User: What surface does this antibody Fv cover on its target, the c-di-GMP-binding flagellar brake protein YcgR from Anoxynatronum?

Target: MEILLETGDKVDVRIYHPSNPDGYIVLYSQVMNVDSEFYYVTPPVSKGVEYPIRVGQKADIIYYREAGIYMFQATFLKKVKDDHLTYFQIARLTEPEKTQRREFFRLKYMLQCRLRSLENEQSCEAVVQDISGGGVRMISPRSFYVGEKIECTLHLDEHVIAVAAKIVRSQRMPHDKRYEIGAQFIDVSEQNQNKIVGYIFHKQGELRQKGLV

Starting Fv: VH: DVQLQESGPSLVKPSQTLSLTCSVTGDSLKRGYLSWIRKFPGNRLEYMGYVFRGGKTKYNPSLKSRISITRDTSKNQYYLDLNSVTTEDTATYYCANSLLDYWGQGTLVTVSA VL: DIVLTQSPATLSVTPGNSVSLSCRASQSVGVLLHWYQQKSHESPRLLIKAADTLHSGIPSRFSGSGSGTDFTLSINSVETEDFGMYFCQQSQSSPYTFGGGTKLEIK

A model of the two together, with the target as the first chain:
């Protein structure tokens, strides 16, 4: 399996941005072409708006493969315009390496899930409000106590994944019989972790391409 | 850690073909690309060429049709063939990755009658 | 081919002093200029990528600057292990080319 970028690959572009809480801005781009020396990518965007890239701009290039998330450092070289397309030439500065930073990918997106308490076997259907590689925030018809261990069955398109989680927050919603539940994944296999993050990466890319995030 | 090691003859006669192998060990080198560089007496370095994705190659025009770089990805080995050598091809030959941050130890090849 | 001209050819320095090595390209290489050290009987060692990016594991006394055609490698407070050959290399245009080197030697 090729771990180097290929034409058509979707990428996140992470640039140092000290005014943001984590010190970075994350942008979306796509590989338009690859030659022996360079990659050529679409202008990086956030919420559909092109970020002002300068010559020599350093960035982390982040992308998904079935074995995990890969990252390398690159520099932007020049903006290339033809009559129909604008893109940037970039050069790779480091070898791609597998990253263990799963929190890069967080998705506010509604998903159906089934919860089962690992302590008393009670179950219910809940709605995920957002999901990351490390956990979920959900609306549940049942309360769970903080520290309770549950199994979340997540439907991620063609993948159905059961993951264990620990409740870190449970709060009755104002004027509602339902509960807002925060849960942190525990004991997640690397394979299931990659499936969750892969889903988030793909879905987030779709939403960004449509301008919805 | 990725490690590269050159191997092959240390002496080649003029007009013959110089053939070297680079063996890659350490972390799986999944990239399928490798560069060859040589250092002449007098400390002049020359980038000879590389093989990259799909077995494609790019060669220094100064070597024209004399050079061939090939690979066997199942053995994680890469090969340099330089045809019709002269004494001016005497150099230390290195293999390196495409970013030139991993280098083999180098092998001196002397071309002498 | 892009010609890289390094100066001076030889630089004698007392340990503890700082030095700067120059590399000039015959045409613009943007930021794609890299610096290597090579000691006797060793392989080249990458110091600086893309003009100014310190390679992992290289001491912070090494730094690089420049863009376009003029580039500088600086060594702050030279140590005895720093003596040897220094080469610049460009990757803007094929074929990639190296400079002729600067020898750093003890005064």

Advisor: It covers a patch of strands and loops, including S36, E37, K58, L77 and R92 through E95. Target residues have no prefix, while H: and L: mark the binder's heavy and light chains, each numbered sequentially. Every structure and effect on binding here comes from computation, not experiment. Each step modifies the incumbent, the best design so far.

User: Is this binder improved by H:Y33->F with L:Y96->R?

Advisor: It appears not; predicted binding hardly changes. In CDR-H1, H:Y33 has no stable contact and phenylalanine only grazes S36. In CDR-L3, position 96 trades packing against E37 for a salt bridge. The starting design stays.

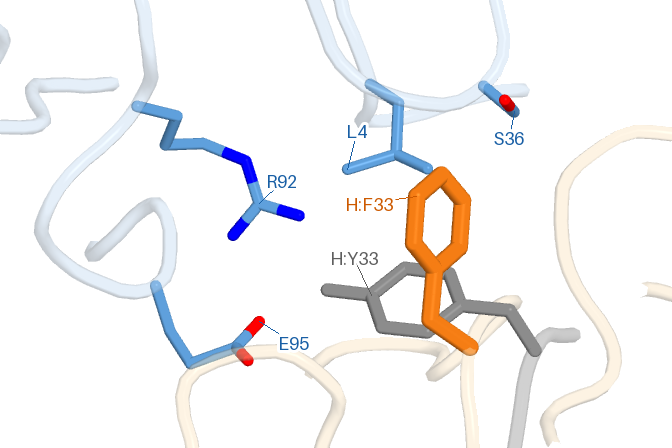
H:Y33->F near L4, S36, R92 and E95, with the old side chain gray, the new orange and target residues blue. Only one of the repeated predictions is pictured each time, with dashes for its possible hydrogen bonds; only those that persist from model to model count as bonds in the text.

User: Does the L:S91->A variant still hold onto the target as well as before?

Advisor: No, it is predicted to hold less well and is dropped. Both residues just brush F38 from CDR-L3. Elsewhere, H:L99 loses R92 and L:T53 loses its hydrogen bond to K58, so the effect may be indirect.

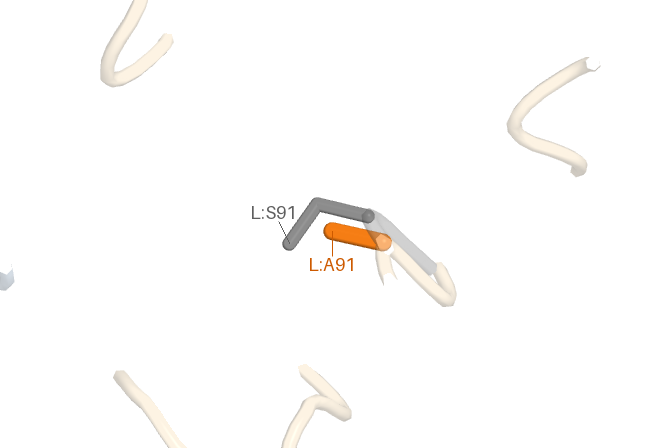
L:S91->A, with no target residue close enough to draw.

User: L:T53->D: keep or toss, binding-wise?

Advisor: Toss; predicted binding is far worse. The CDR-L2 threonine hydrogen-bonds to K58. Aspartate might seem a natural partner for lysine, but the variant cannot be placed reliably, so the cause is unclear.

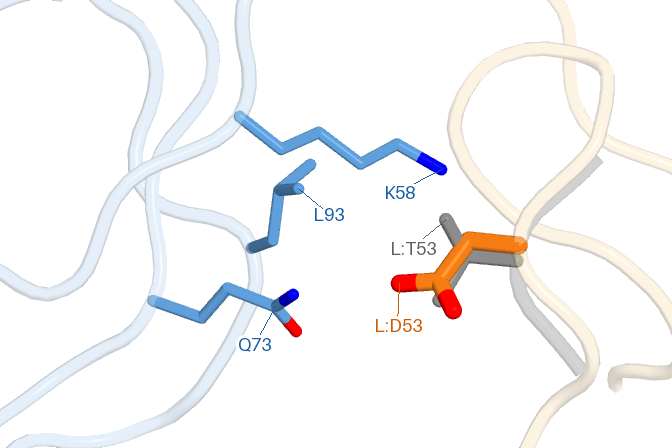
L:T53->D near K58, Q73 and L93.

User: Would L:V31->A hurt the binder's grip?

Advisor: Yes, it is predicted to weaken it greatly, so valine stays. This CDR-L1 residue only skims T75 and L77, which hardly explains so large a loss, and the alanine variant has no trustworthy binding geometry.

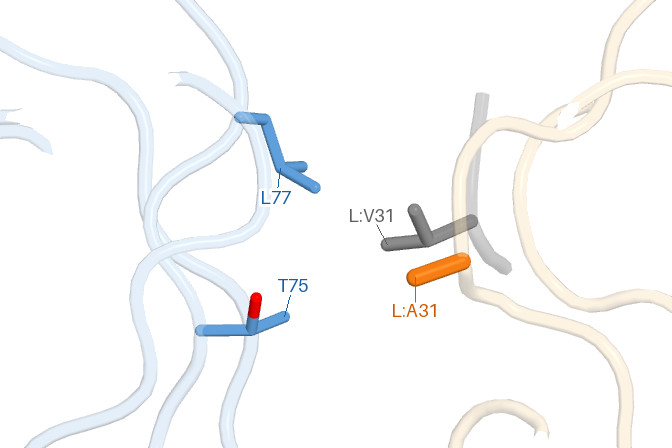
L:V31->A near T75 and L77.

User: What happens to binding with H:S98->F?

Advisor: It likely goes up, making this the incumbent. In CDR-H3, serine's hydrogen bond to R92 gives way to a ring packed against E37. The added buried surface plausibly outweighs losing both that bond and the one between L:T53 and K58.

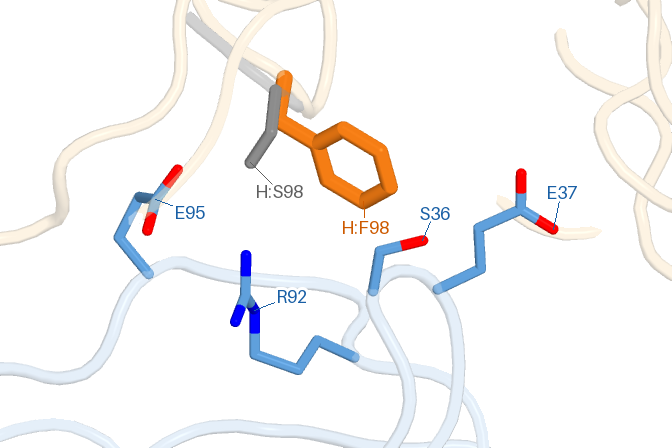
H:S98->F near S36, E37, R92 and E95.

User: Give a verdict on L:G30->V: tighter, looser, or the same?

Advisor: Tighter, by prediction, and it carries forward. Glycine makes no lasting contact, whereas valine reaches from CDR-L1 to pack against L77. Covering that hydrophobic strand residue probably helps, although H:L99 loses its packing with R92.

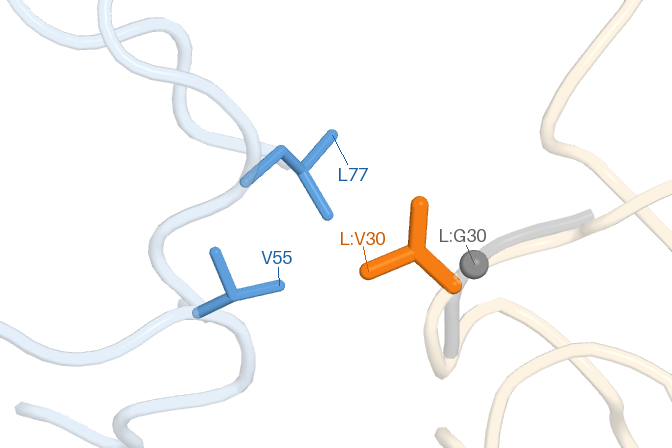
L:G30->V near V55 and L77.

User: Is the incumbent improved by H:F98->Y?

Advisor: It appears not; predicted binding worsens, so phenylalanine stays. Its packing against E37 becomes glancing contact with S36, E37 and R92, though H:L99 gains R92 and L93. The added hydroxyl may keep the ring from seating well.

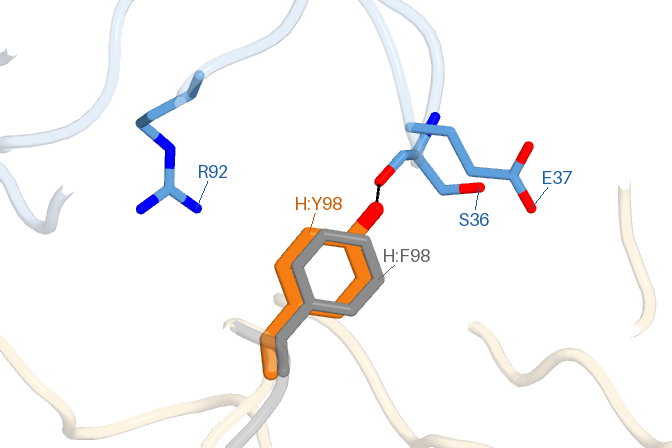
H:F98->Y near S36, E37 and R92.

User: Does the L:Y96->M variant hold on as well as before?

Advisor: Yes, about as well in the model, leaving the incumbent in place. Tyrosine now both packs against and hydrogen-bonds to E37, while methionine makes no stable contact. Those interactions seem dispensable, perhaps because other residues also engage E37.

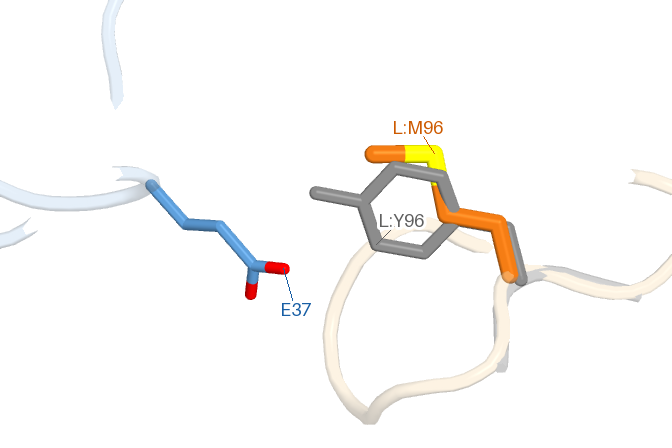
L:Y96->M near E37.

User: L:S94->G: keep or toss?

Advisor: Either; predicted binding is about the same, and serine stays. Glycine gives up a hydrogen bond from CDR-L3 to E37, while H:K58 gains one to S36, which may compensate.

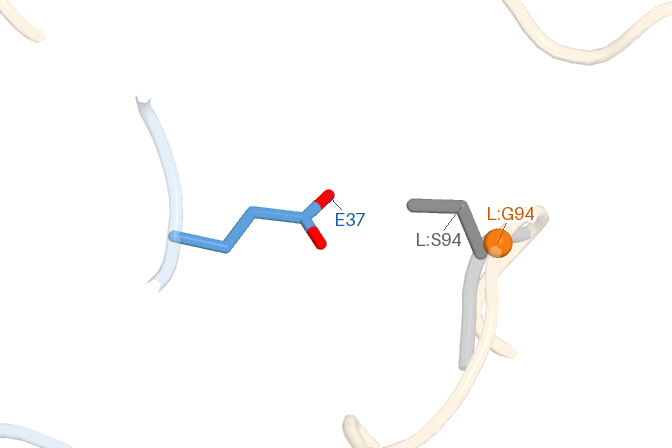
L:S94->G near E37.

User: Would L:D52->P hurt the grip?

Advisor: Yes, it is expected to weaken binding and is discarded. The CDR-L2 aspartate forms a salt bridge with the target's K58, which proline scarcely reaches. Losing that charge pair is the likely cost, though proline may also strain the loop.

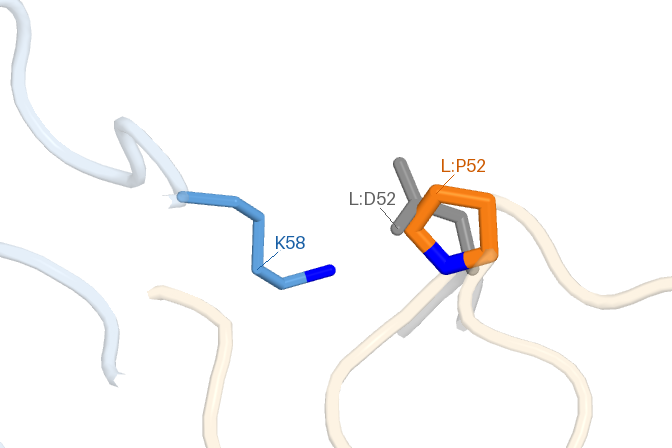
L:D52->P near K58.

User: What happens with H:R31->Y plus H:L99->W?

Advisor: Predicted binding falls sharply, so neither stays. In CDR-H1, tyrosine keeps arginine's contacts with E95 and the P96 backbone, and adds packing against I3, L4 and P96. In CDR-H3, tryptophan keeps E95 but exchanges T94 for R92 and L93. Meanwhile, H:F98 and L:S94 lose E37, and H:R53 loses E2. The large rings may shift the binder, but neither can be blamed individually.

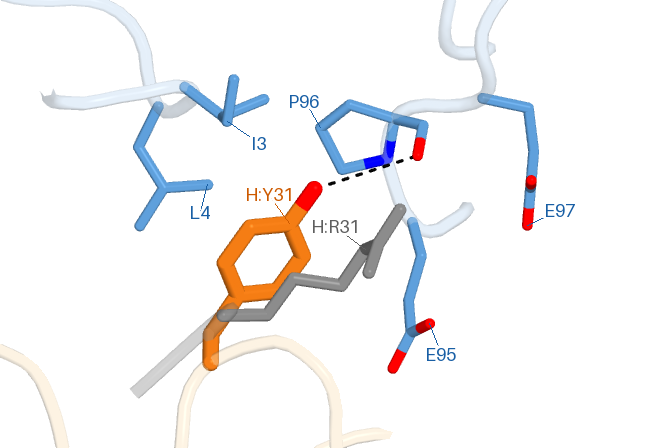
H:R31->Y near I3, L4, E95, P96 and E97.

User: Your verdict on H:L99->E with L:S94->H?

Advisor: Much looser, by prediction; both are dropped. Glutamate replaces leucine's packing against T94 and E95 with a salt bridge to R92, but sits near the negative E95. Histidine preserves serine's hydrogen bond to E37. Repulsion is a plausible cause, though the pair leaves that unproven.

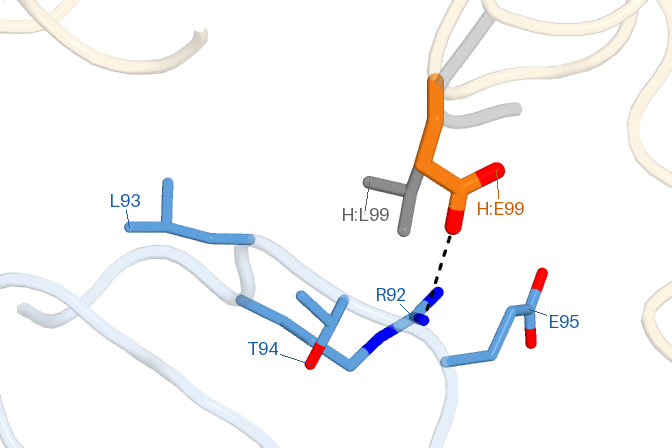
H:L99->E near R92, L93, T94 and E95.

User: Is the binder improved by H:Y33->T?

Advisor: It appears not; predicted binding stays level and tyrosine remains. In the incumbent it packs against L4, whereas threonine makes no consistent contact. H:L99 picks up R92 and L93, possibly offsetting the loss.

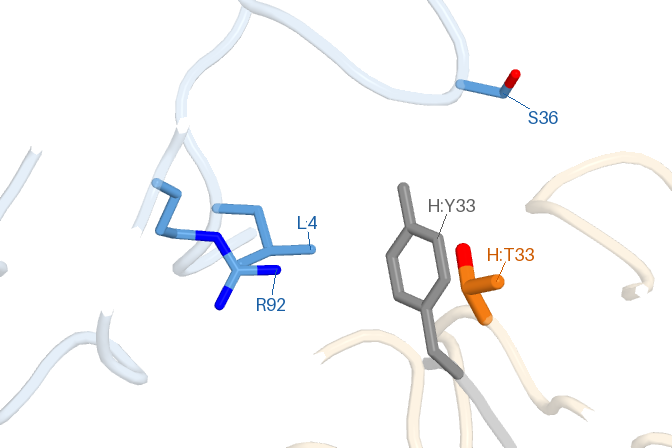
H:Y33->T near L4, S36 and R92.

User: Does the H:L99->F variant hold on as well?

Advisor: No, its modelled hold is weaker, so leucine stays. Phenylalanine adds R92 and L93 to leucine's T94 and E95, and H:Y33 gains R92. However, the framework residue L:K49 swaps packing against L93 for a hydrogen bond to Q73. The ring may crowd its neighbors despite touching more of the target.

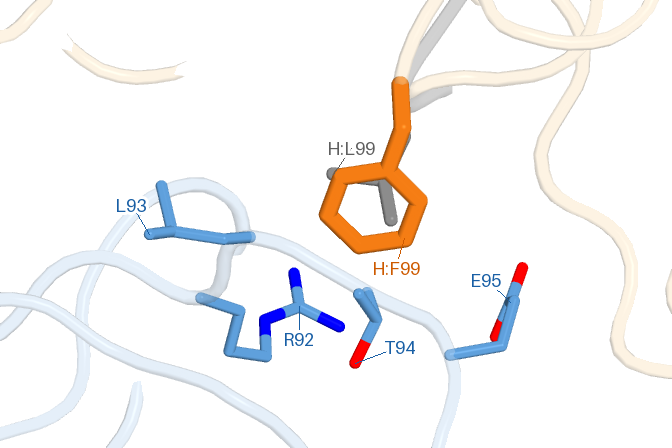
H:L99->F near R92, L93, T94 and E95.

User: L:S94->P: keep or toss?

Advisor: Either; predicted binding barely moves, and the incumbent stands. Proline only grazes E37, and L:Y96 stops packing there. H:R53 trades packing against E2 for a hydrogen bond to the L5 backbone, and H:L99 gains R92. As with glycine, serine's hydrogen bond looks optional.

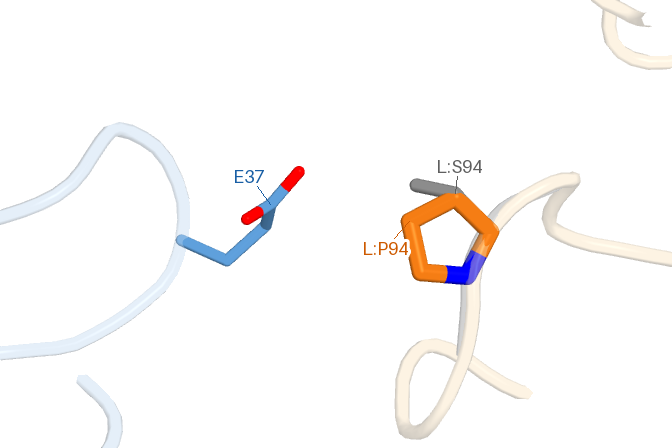
L:S94->P near E37.

User: Would H:F52->Y with L:Q92->L hurt the grip?

Advisor: No, the pair is predicted to improve it and becomes the incumbent. Either ring packs against S36 from CDR-H2, and either CDR-L3 side chain lightly brushes F38 and L77. Leucine may suit those hydrophobic neighbors, but the unchanged contacts neither explain the gain nor show which mutation supplies it.

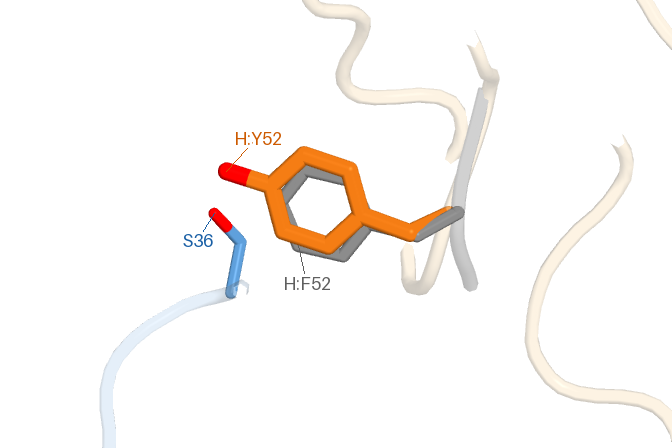
H:F52->Y near S36.

User: Which design is best overall?

Advisor: The one carrying H:S98->F, L:G30->V, H:F52->Y and L:Q92->L. Its predicted binding is far better than the starting design's, with moderate confidence in the modelled interface.

Final Fv: VH: DVQLQESGPSLVKPSQTLSLTCSVTGDSLKRGYLSWIRKFPGNRLEYMGYVYRGGKTKYNPSLKSRISITRDTSKNQYYLDLNSVTTEDTATYYCANFLLDYWGQGTLVTVSA VL: DIVLTQSPATLSVTPGNSVSLSCRASQSVVVLLHWYQQKSHESPRLLIKAADTLHSGIPSRFSGSGSGTDFTLSINSVETEDFGMYFCQQSLSSPYTFGGGTKLEIK

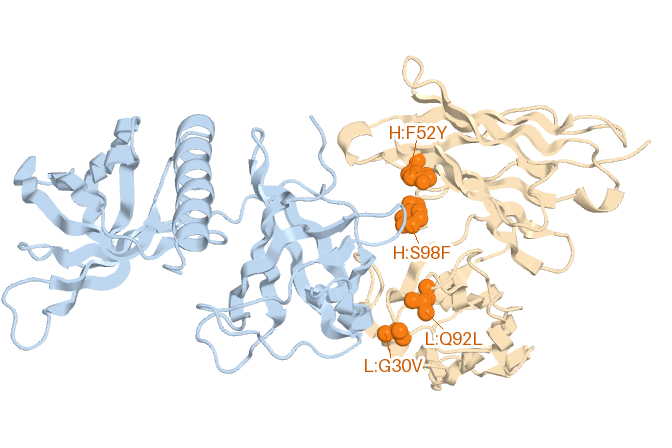
The final complex, with the target pale blue, the binder pale orange and side chains that differ from the start as orange spheres.

User: What does this target want from a binder?

Advisor: The predictions favor hydrophobic cover over the strands around T75 and L77, with valines at L:30 and L:31 beside L:L32. The target's K58 suits aspartate at L:52, with threonine retained at L:53. At the S36 and E37 loop, they favor phenylalanine at H:98, supported by packing from H:Y50 and H:Y52 and a salt bridge from H:K58. H:Y52 is favored only as a pair with L:L92. Leucine at H:99 is the best option tried against R92 through E95.

H:33, L:94 and L:96 appear tolerant. The predictions argue against shrinking L:V31, or placing alanine at L:91, proline at L:52, aspartate at L:53, tyrosine at H:98 or phenylalanine at H:99. Tryptophan and glutamate at H:99 are also suspect, though each appears only alongside another mutation.